# Substitutions in a minibinder against a Williamsoniiplasma RNA-binding protein

The target was an RNA-binding protein from Williamsoniiplasma, or possibly one domain of it.

Target sequence: MSITTNNLRKDLFSKTLIDRHDLIRIVKTKNNEILIDHQQNLSGRGAYIQKNKQAILSLKKTNGLSRSLKTKVDESIYNQLLELFNE

Starting binder sequence: DPPVVVNANPDDVLEVLLNWLDDEKDLKNPKKFEELVDEVAYDYKEYFKKKYPKELSDSQLEQIYEQMKEIDRKVLNDYIEKLKNQ

Predicted complex (target, then binder):
């Protein structure tokens, strides 16, 4: 039997491995910018969270992006993430 | 039980390993290096256990865990070598 590990990333909400195409990537770029990486193609340290408003609210409450990206993260990125669900 | 072969993309595995890594200095500490290797390999084993709950025996899950540890070590060592050449 052959199995593959491709595209798996650790979801910050569930703490489990999930296919990255089911996750949102937030990146710390080489210029120390914190961005939502919609195409998952930017260079830099990535953090992944499931596409779920409740997961984003939980992450905001704990400031989990700051720990994952190893840098201070402004509240604005969480507000940008939450806006993805306002339609 | 038939053997299991793990096919891994090293770029994917590296990003998982780096997300677990608290401090890059820990890569020089053999105990911390192996803890990182073990923890990530355990996460992959648990993923496949949940994905194939009736198809993978405990023996096959142990094969996945052991192969992932070897993959983790190779990926981390290659990463360390790249850092030395910068």
């Amino acid at each position: 039997m052959s199995i593959t590990t491709n595209n798996l990333r650790k979801d910050l909400f569930s703490k489990t491995l999930i296919d990255r195409h089911d996750l949102i990537r937030i990146v710390k770029t080489k210029n120390n910018e914190i961005l939502i990486d919609h195409q998952q193609n930017l260079s830099g340290r990535g953090a992944y969270i499931q596409k779920n408003k409740q997961a984003i609210l939980s992450l905001k409450k704990t400031n989990g992006l700051s720990r994952s990206l190893k840098t201070k993260v402004d509240e604005s990125i969480y507000n940008q993430l939450l806006e993805l669900f306002n339609e | 039980d038939p053997p299991v072969v793990v096919n891994a993309n090293p770029d994917d595995v590296l990003e998982v390993l780096l997300n677990w890594l608290d401090d890059e200095k820990d890569l020089k500490n053999p105990k911390k290096f192996e803890e990182l290797v073990d923890e990530v390999a355990y996460d992959y084993k648990e993923y496949f256990k949940k994905k194939y709950p009736k198809e993978l025996s405990d023996s096959q899950l142990e094969q996945i865990y052991e192969q992932m540890k070897e993959i983790d070590r190779k990926v981390l060592n290659d990463y360390i070598e790249k850092l030395k050449n910068q």

Every structure and binding outcome described here was predicted by computation, and none was measured.

## Ile64Tyr

The starting binder served as the first template. Its Ile64, in helix 4, rested against target Ile3 and was replaced with tyrosine. The predicted effect was neutral, and the template was kept. Tyr64 reached target Thr5 as well as Ile3, while binder Val6 lost contact with Ile3, so the larger ring may merely have redistributed the packing.

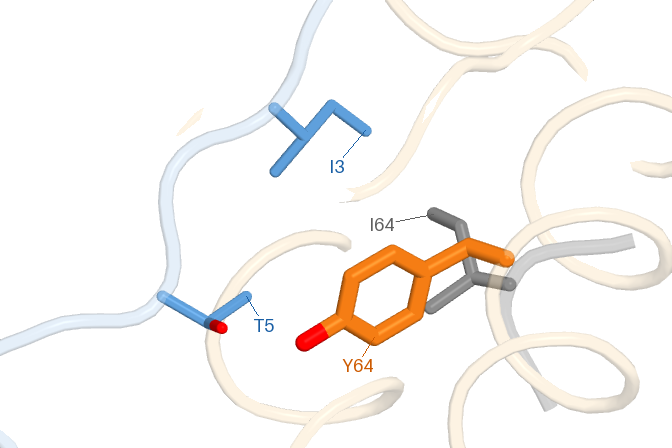
Binder substitution Ile64Tyr, with the old side chain in gray, the new one in orange, and target Ile3 and Thr5 in blue. Throughout, dashed lines are the polar contacts of just the one model drawn; the text counts only contacts that most of the models share.

## Asp22Glu

Binder Asp22, a loop residue that only grazed target Lys70, was lengthened to glutamate. This had no appreciable predicted effect and was not adopted. Glu22 hydrogen-bonded to Lys70 through its backbone, which suggested that the longer acidic side chain added little.

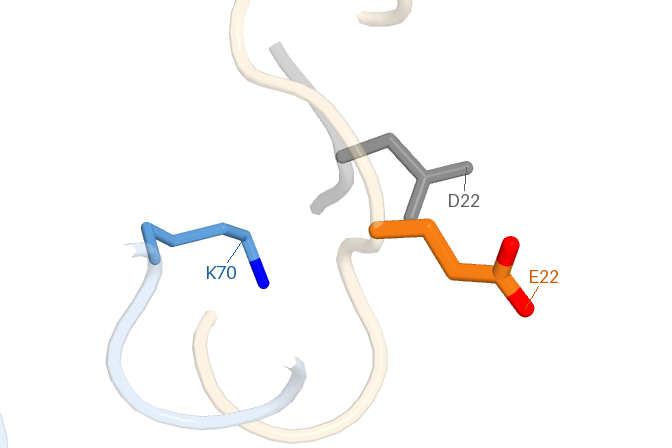
Asp22Glu beside target Lys70.

## Trp20Tyr

In binder helix 1, Trp20 lay against target Lys10 and was changed to tyrosine. The predicted effect was positive, and the candidate became the template. Tyr20 kept the Lys10 contact. Binder Val16 shifted from target Leu17 to Arg9, and binder Glu24 gained a salt bridge with target Arg45. The smaller ring may have let the helix settle differently while still covering the lysine's hydrocarbon stem.

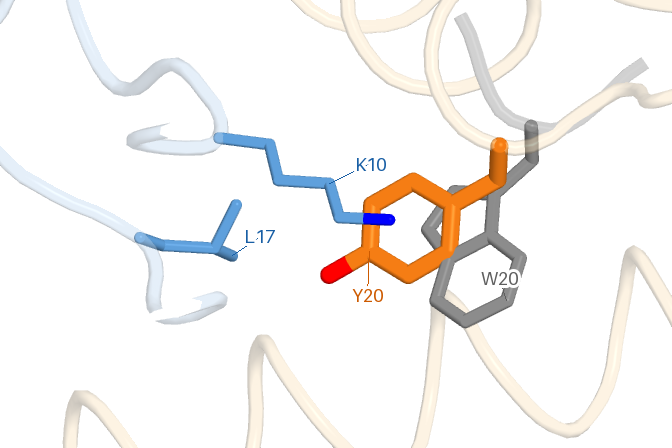
Trp20Tyr with target Lys10 and Leu17.

## Ala8Ile and Asn19His

Binder Ala8, in a loop touching target Thr5, became isoleucine, and Asn19 in helix 1, hydrogen-bonded to the backbone of target Gly46, became histidine. Together they had a negative predicted effect and were discarded. Ile8 only brushed target Thr5 and Asn6, and His19 leaned on target Lys10 without bonding to Gly46. Bulk in the loop, the missing hydrogen bond, or both could have been responsible.

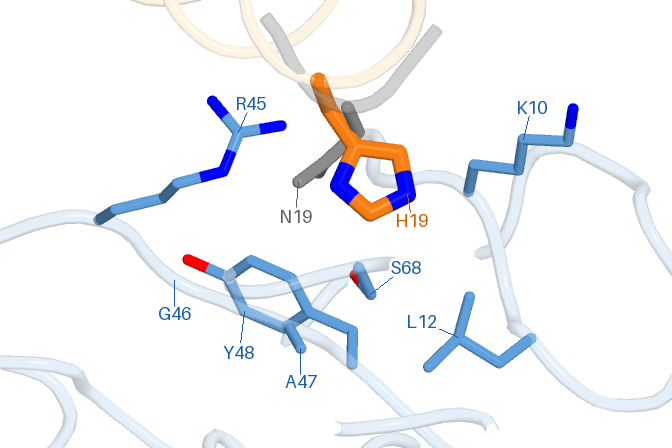
Asn19His among target residues including Lys10, Arg45 and Gly46.

## Val4Met and Glu15Tyr

Methionine replaced Val4, which contacted target Ile3 from the binder's strand. Tyrosine replaced Glu15 in helix 1, which formed salt bridges with target Arg9 and Arg25 and a hydrogen bond with target Tyr48. On balance the predicted effect was neutral, leaving the template unchanged.

Met4 touched target Met1 and Ile3. Tyr15 lay against Arg9 and hydrogen-bonded to Arg25 and the backbone of target Gly46. These new contacts may have offset the lost salt bridges.

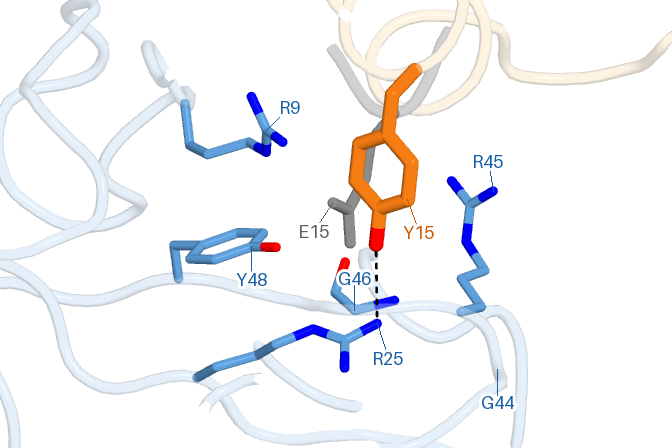
Glu15Tyr with nearby target residues, including Arg9, Arg25, Gly46 and Tyr48.

## Val5Asn and Val16Glu

Binder Val5, whose backbone paired with target Met1 and Ile3, became asparagine, while Val16, touching target Arg9 from helix 1, became glutamate. The predicted effect was negative, so neither was retained. Asn5 preserved the strand pairing, and Glu16 gained a salt bridge with Arg9 and a hydrogen bond to the backbone of target Lys10.

However, binder Asn7 lost its hydrogen bond to target Ser2, and binder Glu24 its salt bridge with target Arg45. Asparagine's weaker preference for strands, or the cost of partly burying a charge, may have outweighed the gains.

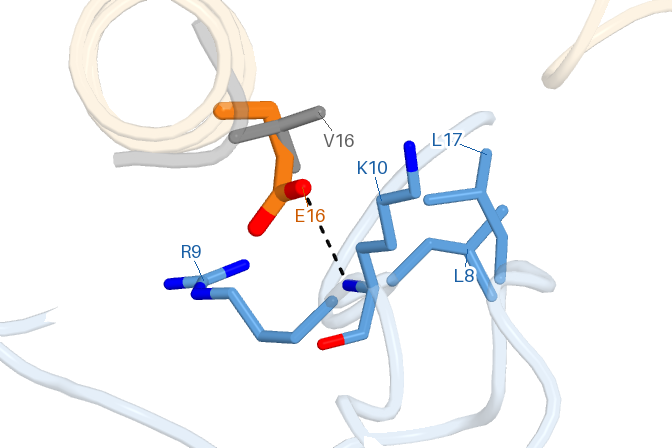
Val16Glu with target Leu8, Arg9, Lys10 and Leu17.

## Val6Ile and Asp22Glu

This candidate changed the binder's strand residue Val6, which sat against target Ile3, to isoleucine, and Asp22, at the fringe of target Lys70, to glutamate. The pair had a positive predicted effect, and both entered the template.

Ile6 stayed on Ile3, and Glu22 scarcely reached Lys70. Binder Val5 and Tyr52 gained contacts with target Ser2 and Met1, respectively, and the backbone of binder Asn7 gained a hydrogen bond to target Thr5. Since Asp22Glu alone had been neutral, albeit on an earlier template, a snugger strand fit from isoleucine was the likelier cause.

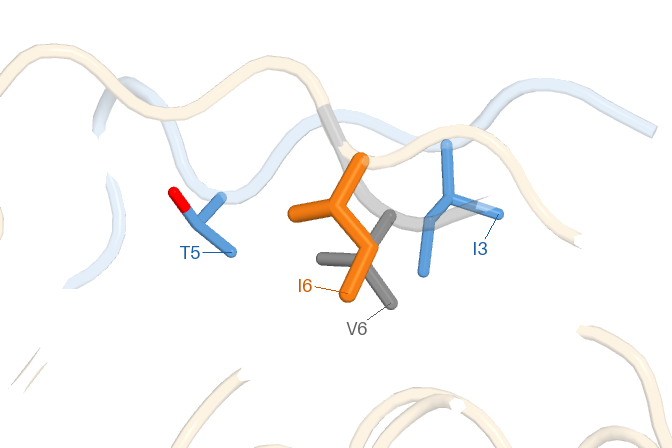
Val6Ile beside target Ile3 and Thr5.

## Val13Ile

Val13 in binder helix 1, in marginal contact with target Thr5, was enlarged to isoleucine. The predicted effect was negligible, and valine stayed. Ile13 made fuller contact with Thr5, but an extra methyl group apparently mattered little at a residue that other binder side chains already covered.

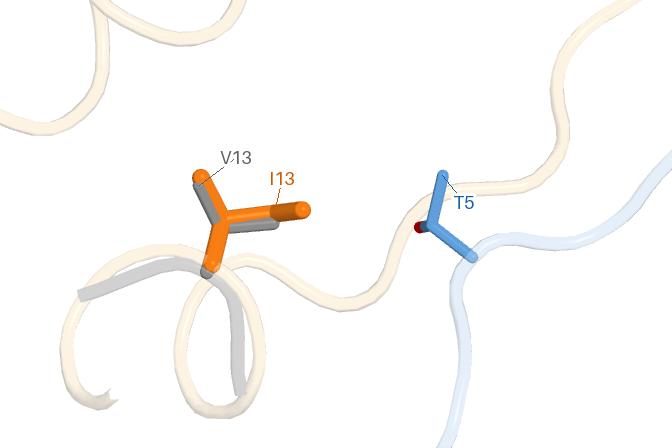
Val13Ile beside target Thr5.

## Asp12Leu and Glu22Gln

Binder Asp12 in helix 1 touched target Asn6, formed a salt bridge with target Arg9 and hydrogen-bonded to the backbone of target Asn7. It became leucine, while Glu22, skirting target Lys70, became glutamine. The predicted effect was neither positive nor negative, and the template stood.

Leu12 kept only the Asn6 contact, and the Gln22 backbone bonded to Lys70. The polar contacts of Asp12 therefore seemed dispensable, although gains elsewhere could have masked a cost.

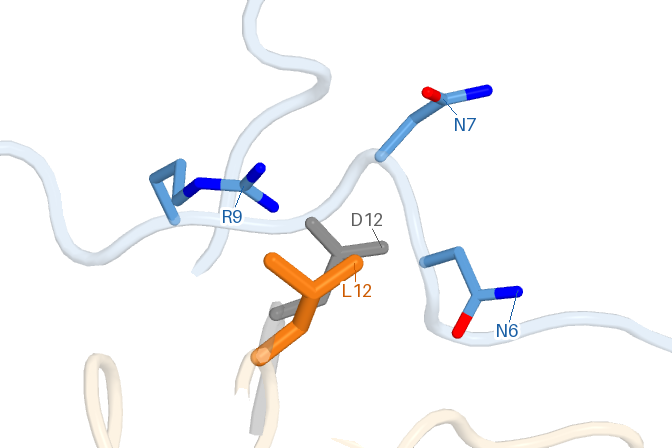
Asp12Leu with target Asn6, Asn7 and Arg9.

## Val5Ala and Glu55Pro

Alanine replaced binder Val5, which paired with the target strand and touched its Ser2, and proline replaced Glu55, a loop residue against target Met1. With a negative predicted effect, the candidate was set aside. Ala5 maintained the backbone pairing but lost Ser2, and Pro55 had no lasting contact with the target. Reduced packing, alanine's lower strand propensity or proline's constraint on the loop might each have contributed.

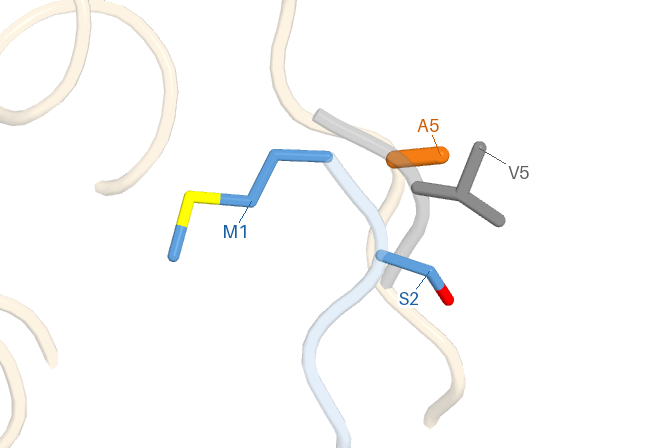
Val5Ala beside target Met1 and Ser2.

## Ala8Leu

The binder's loop residue Ala8, which in this template only brushed target Thr5 and Asn6, was changed to leucine. The predicted effect was strongly negative, and alanine was kept. Leu8 pressed against Thr5, but binder Tyr44 lost its contact with that threonine, and binder Asn7 lost a backbone hydrogen bond to it. Binder Val5 also parted from target Ser2. The bulky side chain probably crowded the end of the strand pairing, in line with the earlier Ile8 candidate.

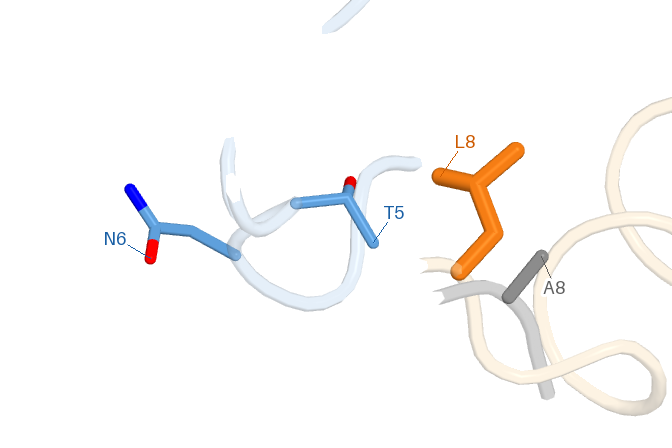
Ala8Leu beside target Thr5 and Asn6.

## Glu15Arg and Phe48Tyr

Binder Glu15, which engaged target Arg9, Arg25, Gly46 and Tyr48, became arginine. Binder Phe48, covering target Ile3, Thr4 and Thr5 from helix 3, became tyrosine. Their combined predicted effect was negative, and neither was carried forward.

Arg15 placed a positive charge near Arg9 and Arg25, while the new tyrosine hydrogen-bonded to Thr5 but no longer touched Thr4. Repulsion in place of salt bridges was a plausible cause, though the substitutions were not tested separately.

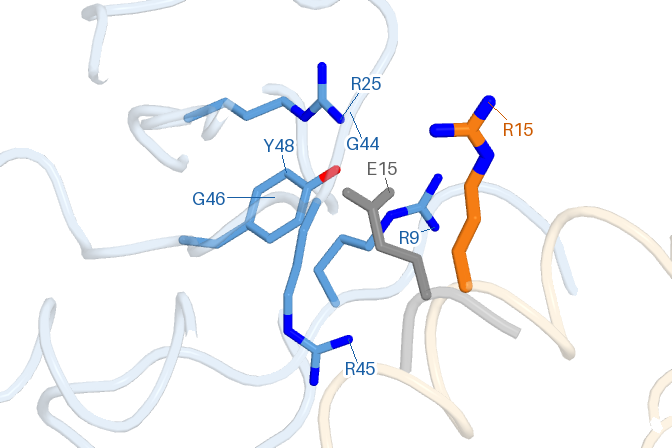
Glu15Arg among target residues including Arg9, Arg25 and Tyr48.

## Ala8Ser and Tyr52Met

In the binder's loops, Ala8, lightly touching target Thr5 and Asn6, became serine, and Tyr52, lying on target Met1 and Ile3, became methionine. Here the predicted effect was positive, making this candidate the template.

Ser8 hydrogen-bonded to Thr5, whereas Met52 made only glancing contact with Met1 and Ile3. Binder Asn19 also gained contact with target Lys10. A small hydroxyl side chain may have suited a space too tight for leucine, but its contribution could not be separated from that of Met52.

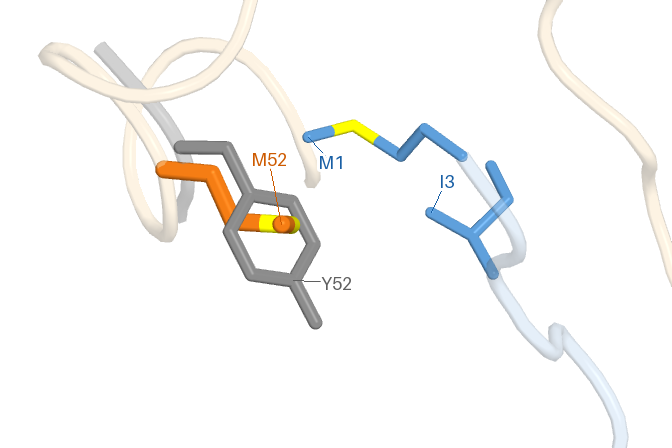
Tyr52Met beside target Met1 and Ile3.

## Glu15Tyr and Asn19Gly

Binder Glu15, the partner of target Arg9, Arg25 and Tyr48, became tyrosine, and Asn19, which touched target Lys10, became glycine. Both original residues hydrogen-bonded to the backbone of target Gly46. A large negative predicted effect ruled the candidate out.

Tyr15 merely rested on Arg9, and Gly19 made no persistent contact. Because Tyr15 had been tolerated in an earlier candidate that kept Asn19, the damage probably came from losing the asparagine or both polar anchors together. Glycine may also have destabilized the helix.

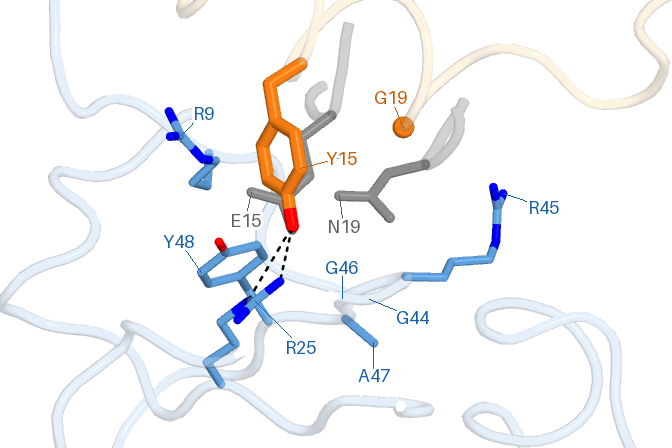
Glu15Tyr and Asn19Gly with target residues including Arg9, Arg25, Gly46 and Tyr48.

## Asn9Gly and Ile64Val

Glycine replaced binder Asn9, a loop residue whose backbone bonded to target Asn6, and valine replaced Ile64, which contacted target Ile3. The predicted effect was essentially nil, and the template was retained. Both contacts survived, presumably because the backbone bond needed no side chain and valine still offered a hydrophobic surface.

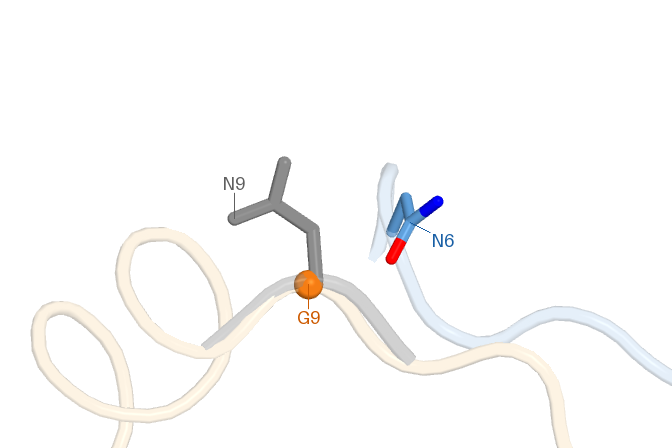
Asn9Gly beside target Asn6.

## Asp43Gln

Asp43 in binder helix 3 lay against target Leu17 and was exchanged for glutamine. The substitution was neutral in its predicted effect and was not kept. Gln43 also touched Leu17, suggesting that this contact did not depend on a negative charge.

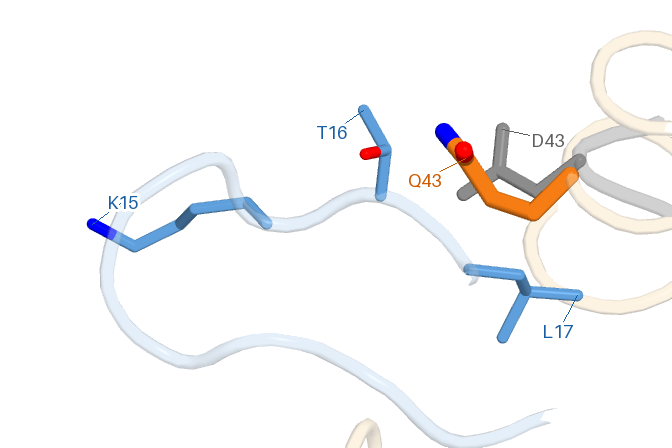
Asp43Gln with target Lys15, Thr16 and Leu17.

## Glu15Phe and Asn19Trp

Phenylalanine and tryptophan replaced binder Glu15 and Asn19, which between them made polar contacts with target Arg9, Arg25, Gly46 and Tyr48. The predicted effect was sharply negative, and the template remained in place.

Phe15 hardly reached Arg9. Trp19 spread over target Lys10, Leu12, Arg45, Gly46, Ala47 and Ser68 but lacked the hydrogen bond to Gly46. Broad aromatic contact apparently could not replace the lost salt bridges and hydrogen bonds.

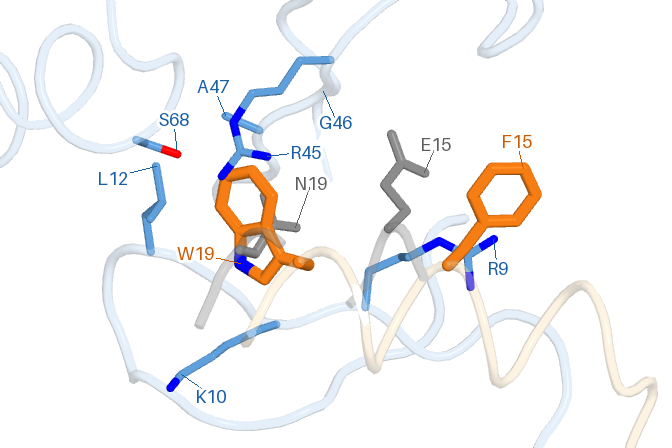
Asn19Trp and Glu15Phe among target residues including Arg9, Lys10, Arg45 and Gly46.

## The combined substitutions

The best design carried Val6Ile, Ala8Ser, Trp20Tyr, Asp22Glu and Tyr52Met. Relative to the starting binder, their predicted effect was strongly positive, and the interface was modelled with confidence.

Final binder sequence: DPPVVINSNPDDVLEVLLNYLEDEKDLKNPKKFEELVDEVAYDYKEYFKKKMPKELSDSQLEQIYEQMKEIDRKVLNDYIEKLKNQ

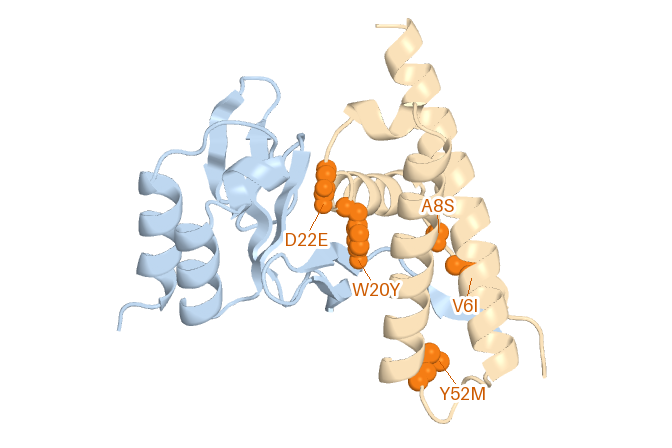
The final complex, with the target in pale blue, the binder in pale orange and side chains that differ from the start as orange spheres.

The predictions favored a binder that paired its backbone at positions 3, 5 and 7 with the target's N-terminal strand. Around this pairing, the binder's hydrophobic Val4, Ile6, Phe48 and Ile64 enclosed target Ile3, and its aromatic Tyr44 and Tyr47 covered target Leu8. Beta-branched residues appeared to suit binder positions 5 and 6, while position 64 tolerated different sizes. Position 8 did best with a small residue, with serine able to bond to target Thr5.

Against the target's basic patch, the predictions favored polar anchors on helix 1. Binder Glu15 paired with target Arg9 and Arg25, and binder Asn19 bonded to the backbone of target Gly46. Next to them, tyrosine was preferred to tryptophan at position 20, against target Lys10.

The clearest predicted liabilities were bulk at binder position 8 and the joint loss of polar contacts at positions 15 and 19. Candidates with paired substitutions also argued, less directly, against a positive charge at position 15 and against giving up Val5 or Asn19.